The site considered here on the UPF0102 protein U2P91_02715, from Eubacteriales, poses a problem of mixed chemistry. One of its helices presents hydrophobic side chains among positively charged lysines, while the loop that follows carries negatively charged aspartates. A binder must cover the nonpolar surface without stranding the charges on either side of it.

The target sequence, which may be one domain of the protein, is: MKTHNLKKGKAGEALAVTFLENINHRICQMNYKKPSGEIDLITQDGDTLVFVEVKYRKNLDYGYPREAVNRAKQKRIAKTALWYLKEKQLDDVSVRFDVIEIYYGLDGEQVINHFENAFSF

The starting design, a 90-residue minibinder, is: ESAAERLRMVRRMIRMADEGGDIEDERLEELIRAARQERREMMDRVLDDDDDDDDDDDDDEEESPFGILMRLIAFLAYFNRFLRRRRRRR

Predicted structure:
């Protein structure tokens, strides 16, 4: 058995939910899964439907560069988002793909970074 | 006749309408109806499965069916707001 998503954990998703609600996102769905992939959070920000990937950033304390969501994963997330749009029969809605990055600073403080429109097509 | 050609035509018509072009509302509605049909057909094609071949699309960033579909979705969202704005001014 392989452990997927050890970086995110349930605690990370809960932090992301609290963060997004504090900036007036409405949570529409969590852990939406299809054969094409999985979306951690689906939220509404005004008129825009937002598909959110939650990840831990590792090695920040050592000065390593931030690791982006690679293109293959971006496509899997987007294909999964298309399934959501089809299932909900959502026509002509604005969509956006965001990333929430979570890490621990030098003093142990949790840091949450939100990257709006982190990838597009 | 291709999906890319139809998307290009839709973009041109939207640009003309946004710049104050002389396009009747009925023609605009028929155009958006056609674009929605195209989106539905492309969505089925993309979702039907083609999870395979990462090779095919290494360098084809904007002409992939997937990329075209995503841009069509974005244009339809924009155009629907444009149409709502035109109708309210009547």
């Amino acid at each position: 058995m392989k452990t997927h998503n050890l970086k995110k954990g349930k605690a990370g998703e809960a932090l992301a939910v609290t963060f997004l609600e504090n900036i007036n996102h409405r949570i529409c769905q969590m852990n939406y899964k299809k054969p094409s992939g999985e979306i951690d959070l689906i939220t509404q920000d005004g008129d825009t439907l937002v598909f959110v990937e939650v990840k831990y950033r590792k090695n920040l304390d050592y000065g390593y560069p931030r690791e982006a969501v690679n293109r293959a994963k971006q496509k899997r997330i987007a294909k999964t988002a298309l399934w959501y749009l089809k299932e909900k029969q959502l026509d002509d809605v604005s969509v956006r793909f965001d990333v929430i990055e979570i890490y621990y600073g030098l003093d142990g403080e949790q840091v949450i970074n939100h990257f709006e429109n982190a990838f597009s097509f | 006749e291709s999906a890319a050609e139809r998307l290009r035509m839709v973009r041109r018509m939207i640009r003309m309408a946004d710049e104050g072009g002389d396009i009747e509302d009925e023609r605009l509605e028929e155009l958006i109806r056609a674009a929605r049909q195209e989106r539905r057909e492309m969505m089925d094609r993309v979702l039907d499965d083609d999870d395979d071949d990462d090779d095919d699309d290494d360098d084809d960033e904007e002409e992939s069916p997937f990329g075209i579909l995503m841009r069509l979705i974005a244009f339809l969202a924009y155009f629907n707001r444009f149409l709502r704005r035109r109708r309210r001014r009547r």

Nothing here has been tested at the bench: all structures and effects on binding are a model's predictions.

The binder engages the site through its second and third helices and the acidic loop between them. Its Leu47, Phe66, Leu69 and Met70 gather around the target's Leu82. Binder Asp44 and Asp51 pair with target Lys86 and Lys79, while binder Arg36 and Arg39 face target Asp91 and Asp92. Every swap is in the binder, and each mutant is built from and compared with the current lead, initially the starting design.

## Mutant D49E/R81G

D49E/R81G leaves predicted affinity essentially unchanged. In the binder's loop, Asp49 only grazes target Lys79, whereas the longer glutamate hydrogen-bonds to that residue through a backbone contact. Binder Val46 loses a similar bond, so one interaction may simply replace another. Glycine at position 81, in helix 3, gives up only a marginal contact with target Asp47. Neither swap is kept.

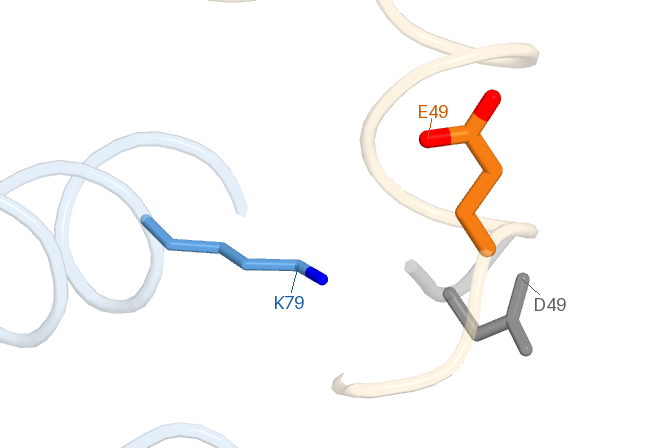
D49E beside target Lys79, with the old side chain in gray, the new one in orange and target residues in blue. Here and below, any dashes link polar atoms that lie close in one sampled model; a bond that most other predictions lack is treated as absent in the text.

## Mutant E24D/D49E

E24D/D49E is expected neither to help nor to hurt. Binder loop position 24 has no lasting target contact with either acid, and this time Glu49 has none either. Its earlier bond to target Lys79 therefore seems an unreliable gain, and the starting design remains the current lead.

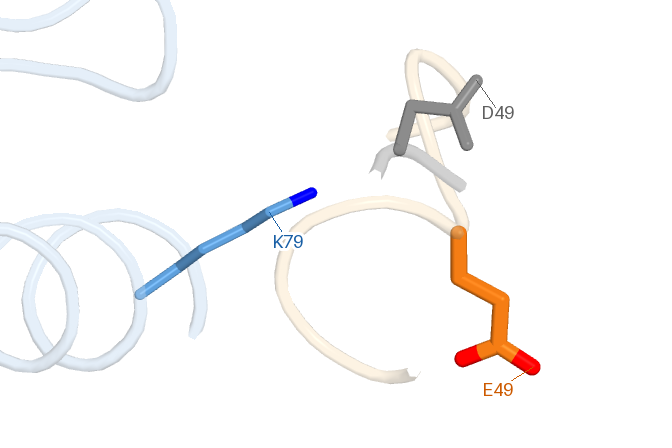
D49E with target Lys79.

## Mutant D51N/M70D

With D51N/M70D, predicted affinity falls sharply. Neutralizing binder Asp51 removes its salt bridge to target Lys79. In helix 3, Met70 lies against target Leu82, Phe97 and Phe121; aspartate retains only Phe121 among these and pairs with target Arg71. The binder shifts, losing its salt bridges from Arg39 and Asp44 to target Asp91 and Lys86. A charge on this nonpolar patch is probably costly, although both swaps may contribute.

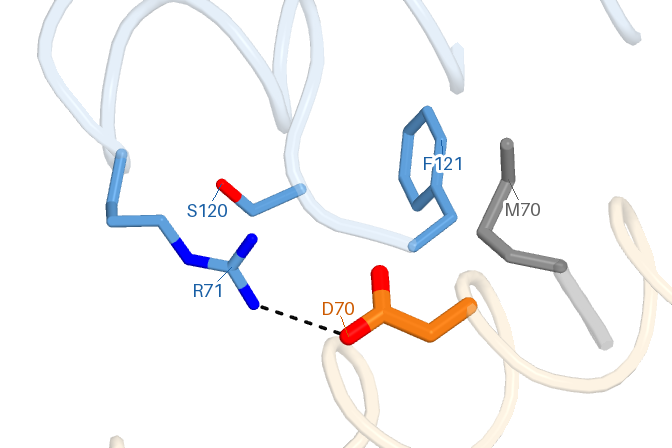
M70D with target Arg71, Ser120 and Phe121, the old binder laid onto the new pose.

## Mutant F66L/L69H/N80L

F66L/L69H/N80L, all in helix 3, is expected to help. Leu66 keeps the phenylalanine's contact with target Lys75 but not those with Ala78, Leu82 and Phe121. His69 leaves target Leu82, and Leu80 rests on target Asp91 where asparagine met Asp92.

The binder settles differently, bringing its Met43 against target Leu85 and its Val46 against target Lys79, while its Arg36 switches from Asp92 to Asp91. Since the swapped residues lose packing overall, the benefit may come from this repositioning, but no single swap can be credited. This mutant becomes the current lead.

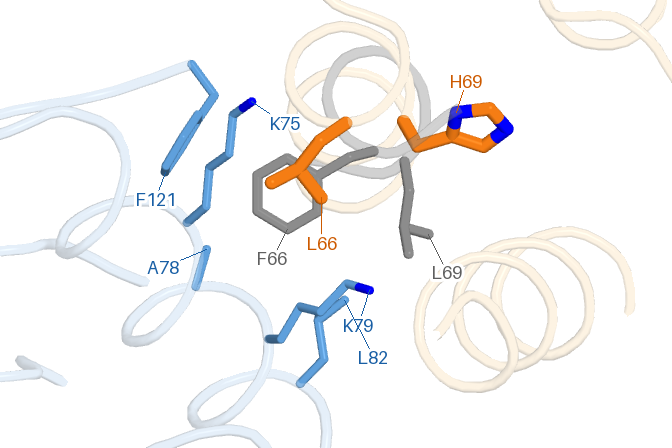
F66L and L69H with target Lys75, Ala78, Lys79, Leu82 and Phe121.

## Mutant D44R/D53N

D44R/D53N is expected to hurt badly, and the model cannot place the binder with confidence. Binder Asp44, in helix 2, forms a salt bridge with target Lys86, whereas loop residue Asp53 has no regular partner. Setting arginine opposite a lysine turns attraction into repulsion, which makes D44R the likelier cause.

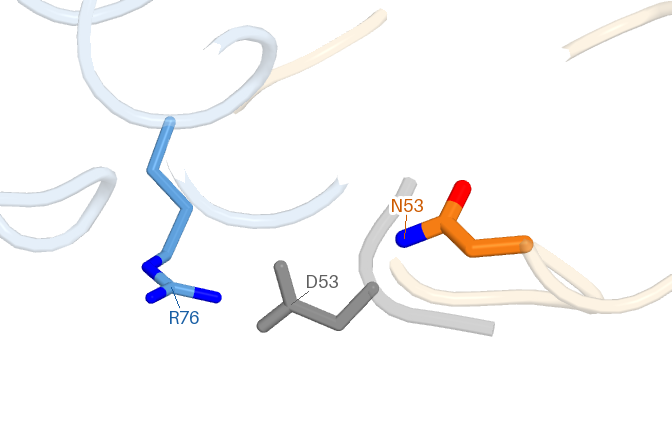
D53N with target Arg76, the mutant laid onto the earlier design's pose.

## Mutant R39N/M70T/R81Y

Predicted affinity falls steeply for R39N/M70T/R81Y, and no dependable binding mode emerges. In the current lead, binder Arg39 hydrogen-bonds to the backbone of target Leu90, and binder Arg81 to the Asp92 backbone and to Ser94. Binder Met70 covers target Ala78, Leu82, Phe97 and Phe121. The mutant thus removes positive charge beside the acidic loop and shortens a central hydrophobic side chain; either could explain the loss.

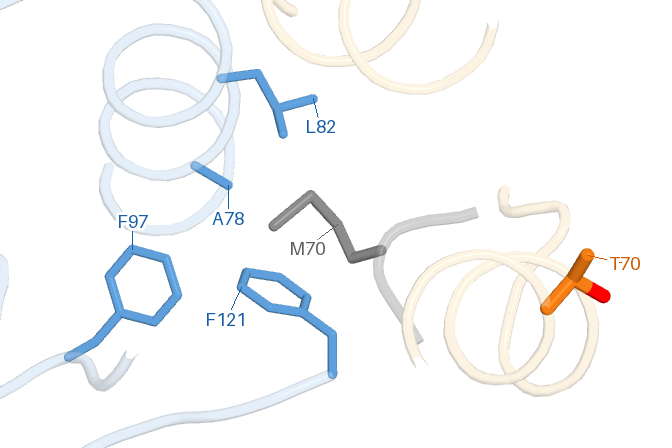
M70T with target Ala78, Leu82, Phe97 and Phe121, the mutant laid onto the earlier design's pose.

## Mutant R36K/L66F

R36K/L66F raises predicted affinity. Whereas binder Leu66 reaches only target Lys75, the restored phenylalanine also meets Ala78, Lys79 and Phe121. A broad aromatic ring suits such a surface, since lysine is hydrocarbon for most of its length. In helix 2, Lys36 merely brushes target Asp91, with which arginine forms a salt bridge. The contacts point to Phe66 as the source of the gain, though it is not tested alone. Both swaps enter the current lead, alongside His69 and Leu80.

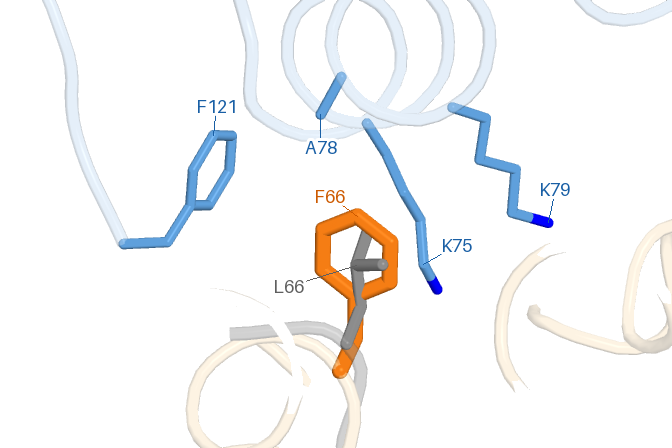
L66F with target Lys75, Ala78, Lys79 and Phe121.

## Mutant E26A/D49V/L83G

E26A/D49V/L83G brings a large fall in predicted affinity and leaves the binder's position unresolved. Of the binder residues replaced, only Asp49 holds the target, through a backbone hydrogen bond with Lys79. Valine removes a negative charge near that lysine, while glycine at position 83 may destabilize helix 3. The damage could lie in the binder's fold as much as at the interface.

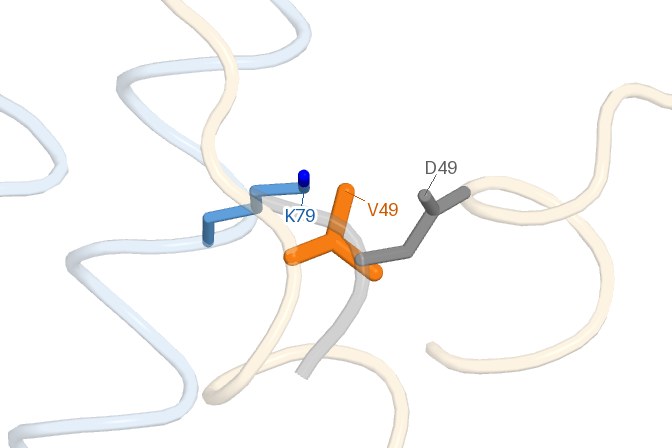
D49V with target Lys79.

## Mutant R39F/D55L/L80H

R39F/D55L/L80H is expected to hurt considerably. Binder Phe39 still lies on target Asp91 but cannot supply arginine's hydrogen bond to the Leu90 backbone. His80 moves from target Asp91 to Asp92, forming a hydrogen bond, and loop position 55 stays unengaged. The binder shifts, its Val46 leaving target Lys79 and Leu82 and its Asp49 releasing Lys79. New polar contacts, including a salt bridge from binder Arg40 to target Asp91, apparently do not compensate.

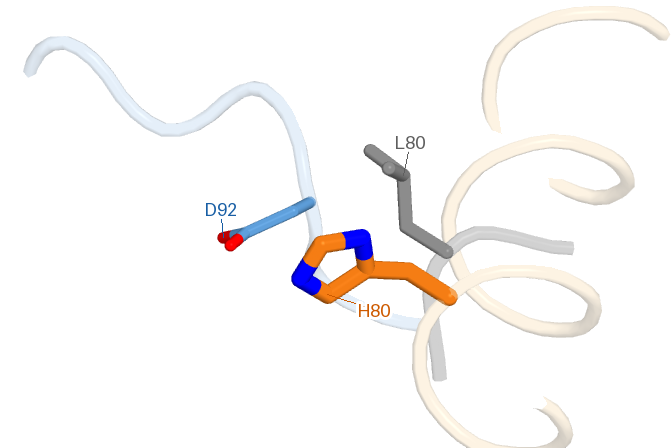
L80H with target Asp92, the old binder laid onto the new pose.

## Mutant H69M/L80H

For H69M/L80H, predicted affinity falls a long way. Binder Met69 reaches target Leu82, which histidine does not, while His80 loses leucine's contact with target Asp91. In helix 2, Val46 comes away from target Lys79 and Leu82, and Leu47 from Lys79. Added packing from helix 3 may come at the expense of helix 2, although L80H also appears in the preceding mutant, where Val46 likewise detaches.

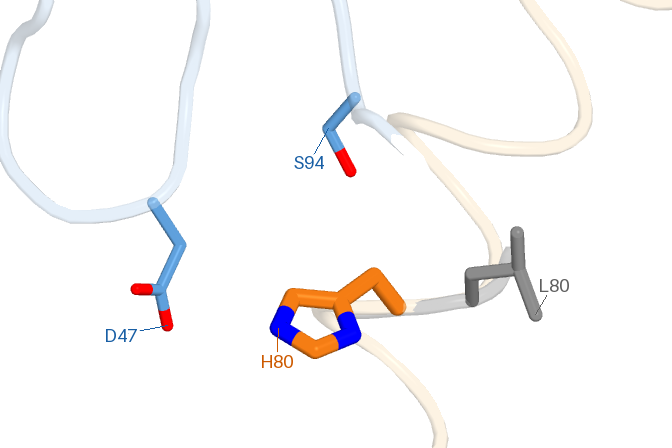
L80H with target Asp47 and Ser94, the old binder laid onto the new pose.

## Mutant M43A/D59Q/I73A

M43A/D59Q/I73A is expected to hurt severely, with no trustworthy complex predicted. Binder Met43 spans target Leu82, Leu85 and Lys86, and Ile73 meets Leu82 from helix 3; loop residue Asp59 has no stable contact. Alanine is too short to stand in for either hydrophobic residue, so the two truncations plausibly hollow out the center of the interface.

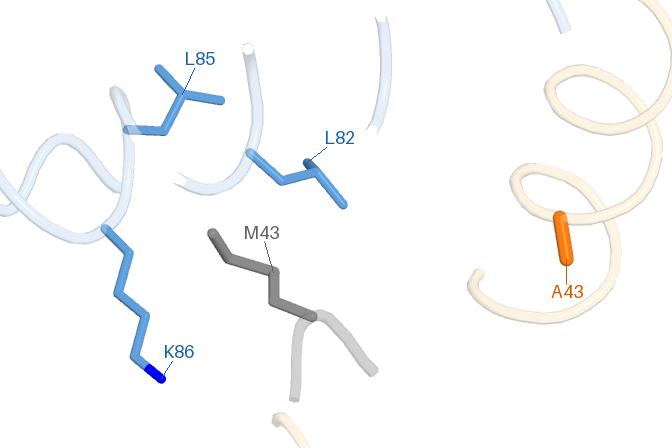
M43A with target Leu82, Leu85 and Lys86, the mutant laid onto the earlier design's pose.

## Mutant I32E/L76A

Predicted affinity falls with I32E/L76A. Binder position 32, in helix 2, is clear of the target before and after, and Ala76 gives up only leucine's glancing contact with target Asp91. Binder Arg81 loses its hydrogen bond to target Ser94, while Arg39 gains one to the Asp91 backbone. These small changes explain little; the swaps may instead loosen the binder's own packing.

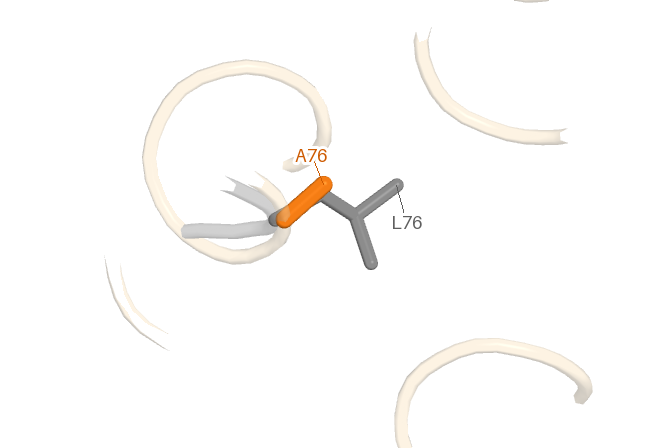
L76A, with no target residue near enough to be drawn.

## Mutant L76A/F79M

L76A/F79M is expected to hurt. Neither new helix 3 residue holds the target, nor does the original Phe79. The same exchange recurs, with binder Arg81 releasing target Ser94 and binder Arg39 bonding to the Asp91 backbone. This implicates the shared L76A swap, suggesting that a residue at the margin can support its neighbors' contacts.

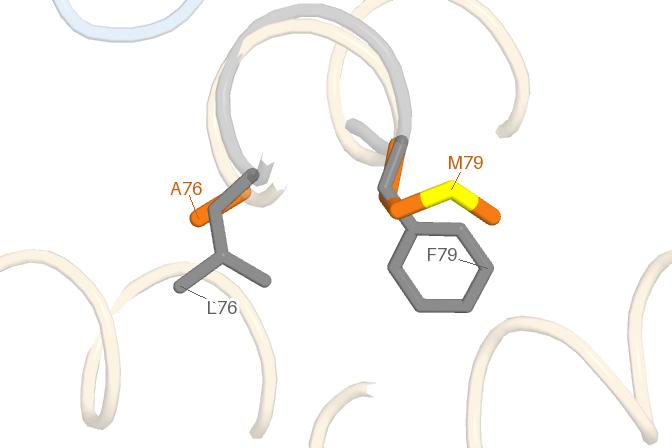
L76A and F79M, with no target residue near enough to be drawn.

## Mutant D55L/H69M/F79M

D55L/H69M/F79M lowers predicted affinity greatly. Binder Leu55 gains contact with target Ala72 and Met69 with target Leu82, while position 79 remains uninvolved. As in H69M/L80H, binder Val46 loses target Lys79 and Leu82, and binder Leu47 loses Lys79. Because this now happens with Leu80 intact, methionine at position 69 probably competes with helix 2 for the site.

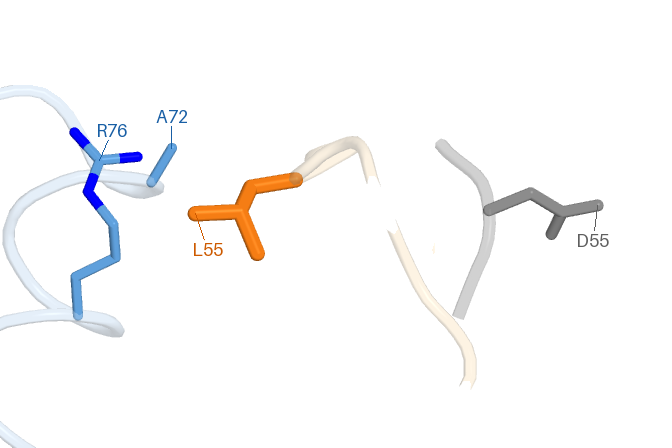
D55L with target Ala72 and Arg76, the old binder laid onto the new pose.

## Mutant D50W/F66V/M70W

D50W/F66V/M70W is expected to hurt. Binder Trp70 keeps methionine's partners and extends to target Ala81, Val95 and Phe97, and Trp50 brings a previously unengaged loop position against target Lys79. However, Val66 loses the phenylalanine's reach to target Ala78 and Phe121, and binder Asp49 loses its bond with Lys79. The smaller residue at position 66 may outweigh these additions, or the tryptophans may fit awkwardly.

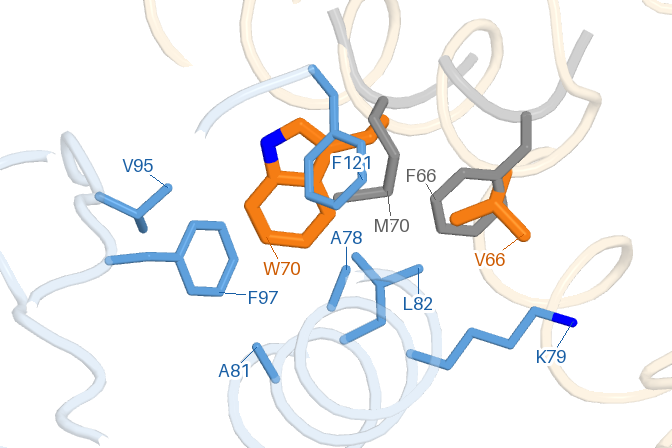
M70W and F66V with target Ala78, Lys79, Ala81, Leu82, Val95, Phe97 and Phe121.

## Mutant R71H/L80F

Under R71H/L80F, predicted affinity falls drastically and the docking becomes uncertain. In the current lead, binder Arg71 lies against target Phe121 and binder Leu80 against target Asp91. Histidine may lack the reach for the first contact, and a rigid phenyl ring may crowd the second, but the two effects cannot be separated.

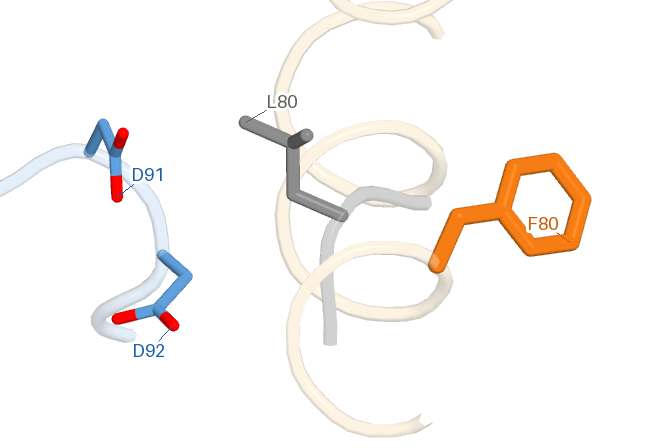
L80F with target Asp91 and Asp92, the mutant laid onto the earlier design's pose.

## Mutant D44W/L47Q/R81Y

D44W/L47Q/R81Y is expected to hurt heavily, yielding no credible arrangement of the two chains. Tryptophan removes the acid that pairs with target Lys86. Glutamine puts a polar amide where binder Leu47 covers target Lys79, Leu82 and Trp83, and tyrosine replaces the arginine bonded to target Asp92 and Ser94. Any of these could be responsible.

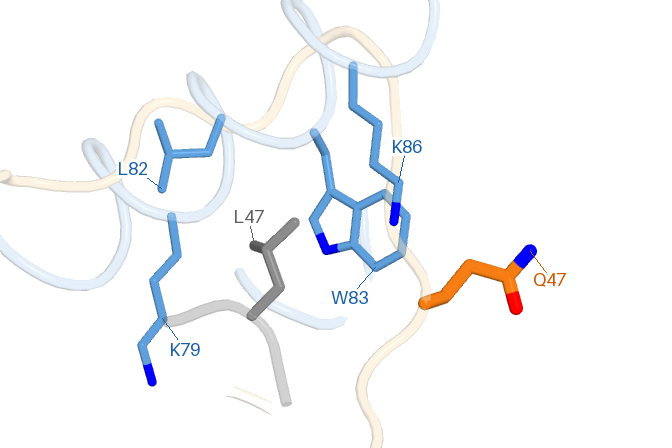
L47Q with target Lys79, Leu82, Trp83 and Lys86, the mutant laid onto the earlier design's pose.

## Mutant D49N/L76M/L80Y

With D49N/L76M/L80Y, predicted affinity falls. Binder Asn49 only skims target Lys79, to which aspartate is hydrogen-bonded, and Met76 loses leucine's faint contact with target Asp91. Tyr80 lies on target Asp92 instead of Asp91, whose salt bridge passes from binder Arg84 to Arg40. The loss may reflect a weaker hold on Lys79, the rearrangement at the acidic loop, or both.

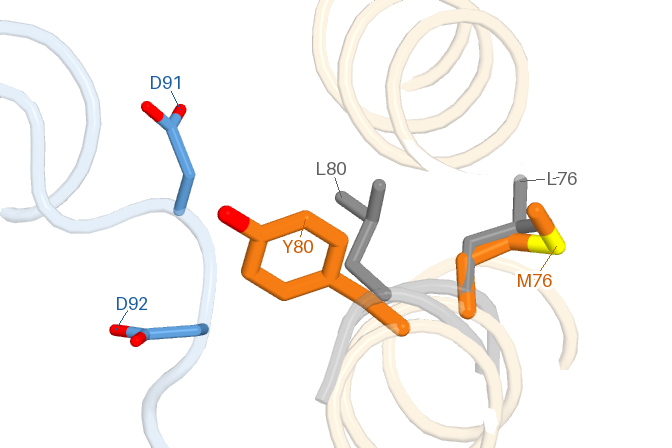
L80Y and L76M with target Asp91 and Asp92.

## Mutant D54I/D57E

D54I/D57E makes no appreciable difference to predicted affinity. Binder Asp54 scarcely meets target Lys75, and neither its replacement nor either acid at position 57 makes lasting contact. This stretch of the binder's loop appears to contribute little, and the current lead stands.

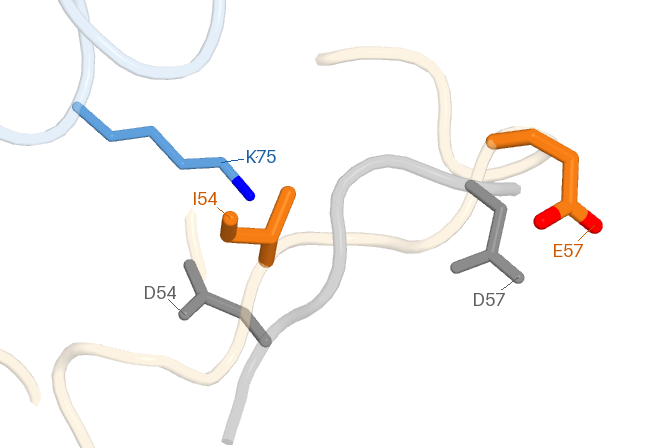
D54I and D57E with target Lys75.

## The final design and its site

The best design is the lead produced by R36K/L66F. It differs from the start by R36K/L69H/N80L, with Phe66 restored. Its predicted binding is far better than the starting design's, and its interface is modelled with confidence.

Its sequence is: ESAAERLRMVRRMIRMADEGGDIEDERLEELIRAAKQERREMMDRVLDDDDDDDDDDDDDEEESPFGIHMRLIAFLAYFLRFLRRRRRRR

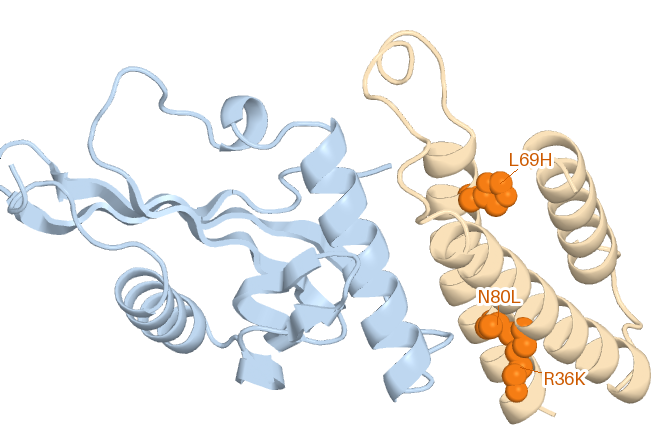
The final complex, with the target pale blue, the binder pale orange and the side chains that differ from the start as orange spheres.

The predictions favor hydrophobic cover from both binder helices around target Leu82, supplied by Met43, Val46, Leu47, Met70 and Ile73. They also favor phenylalanine at binder position 66, against target Lys75, Ala78, Lys79 and Phe121, with binder Arg71 meeting Phe121 as well. At the edges, the preferred chemistry follows the target's charges: binder Asp44 and Asp49 beside Lys86 and Lys79, and binder Arg39, Arg81 and Arg84 along the loop from Leu90 to Ser94.

Because the swaps come in groups, each preference is an inference. The predictions argue against short or polar residues in the hydrophobic center, removal of the acid at binder position 44, aromatic rings in place of Arg39, Leu80 or Arg81, and replacement of Leu76. They also favor histidine over methionine at position 69, where extra contact with target Leu82 accompanies the loss of packing by helix 2.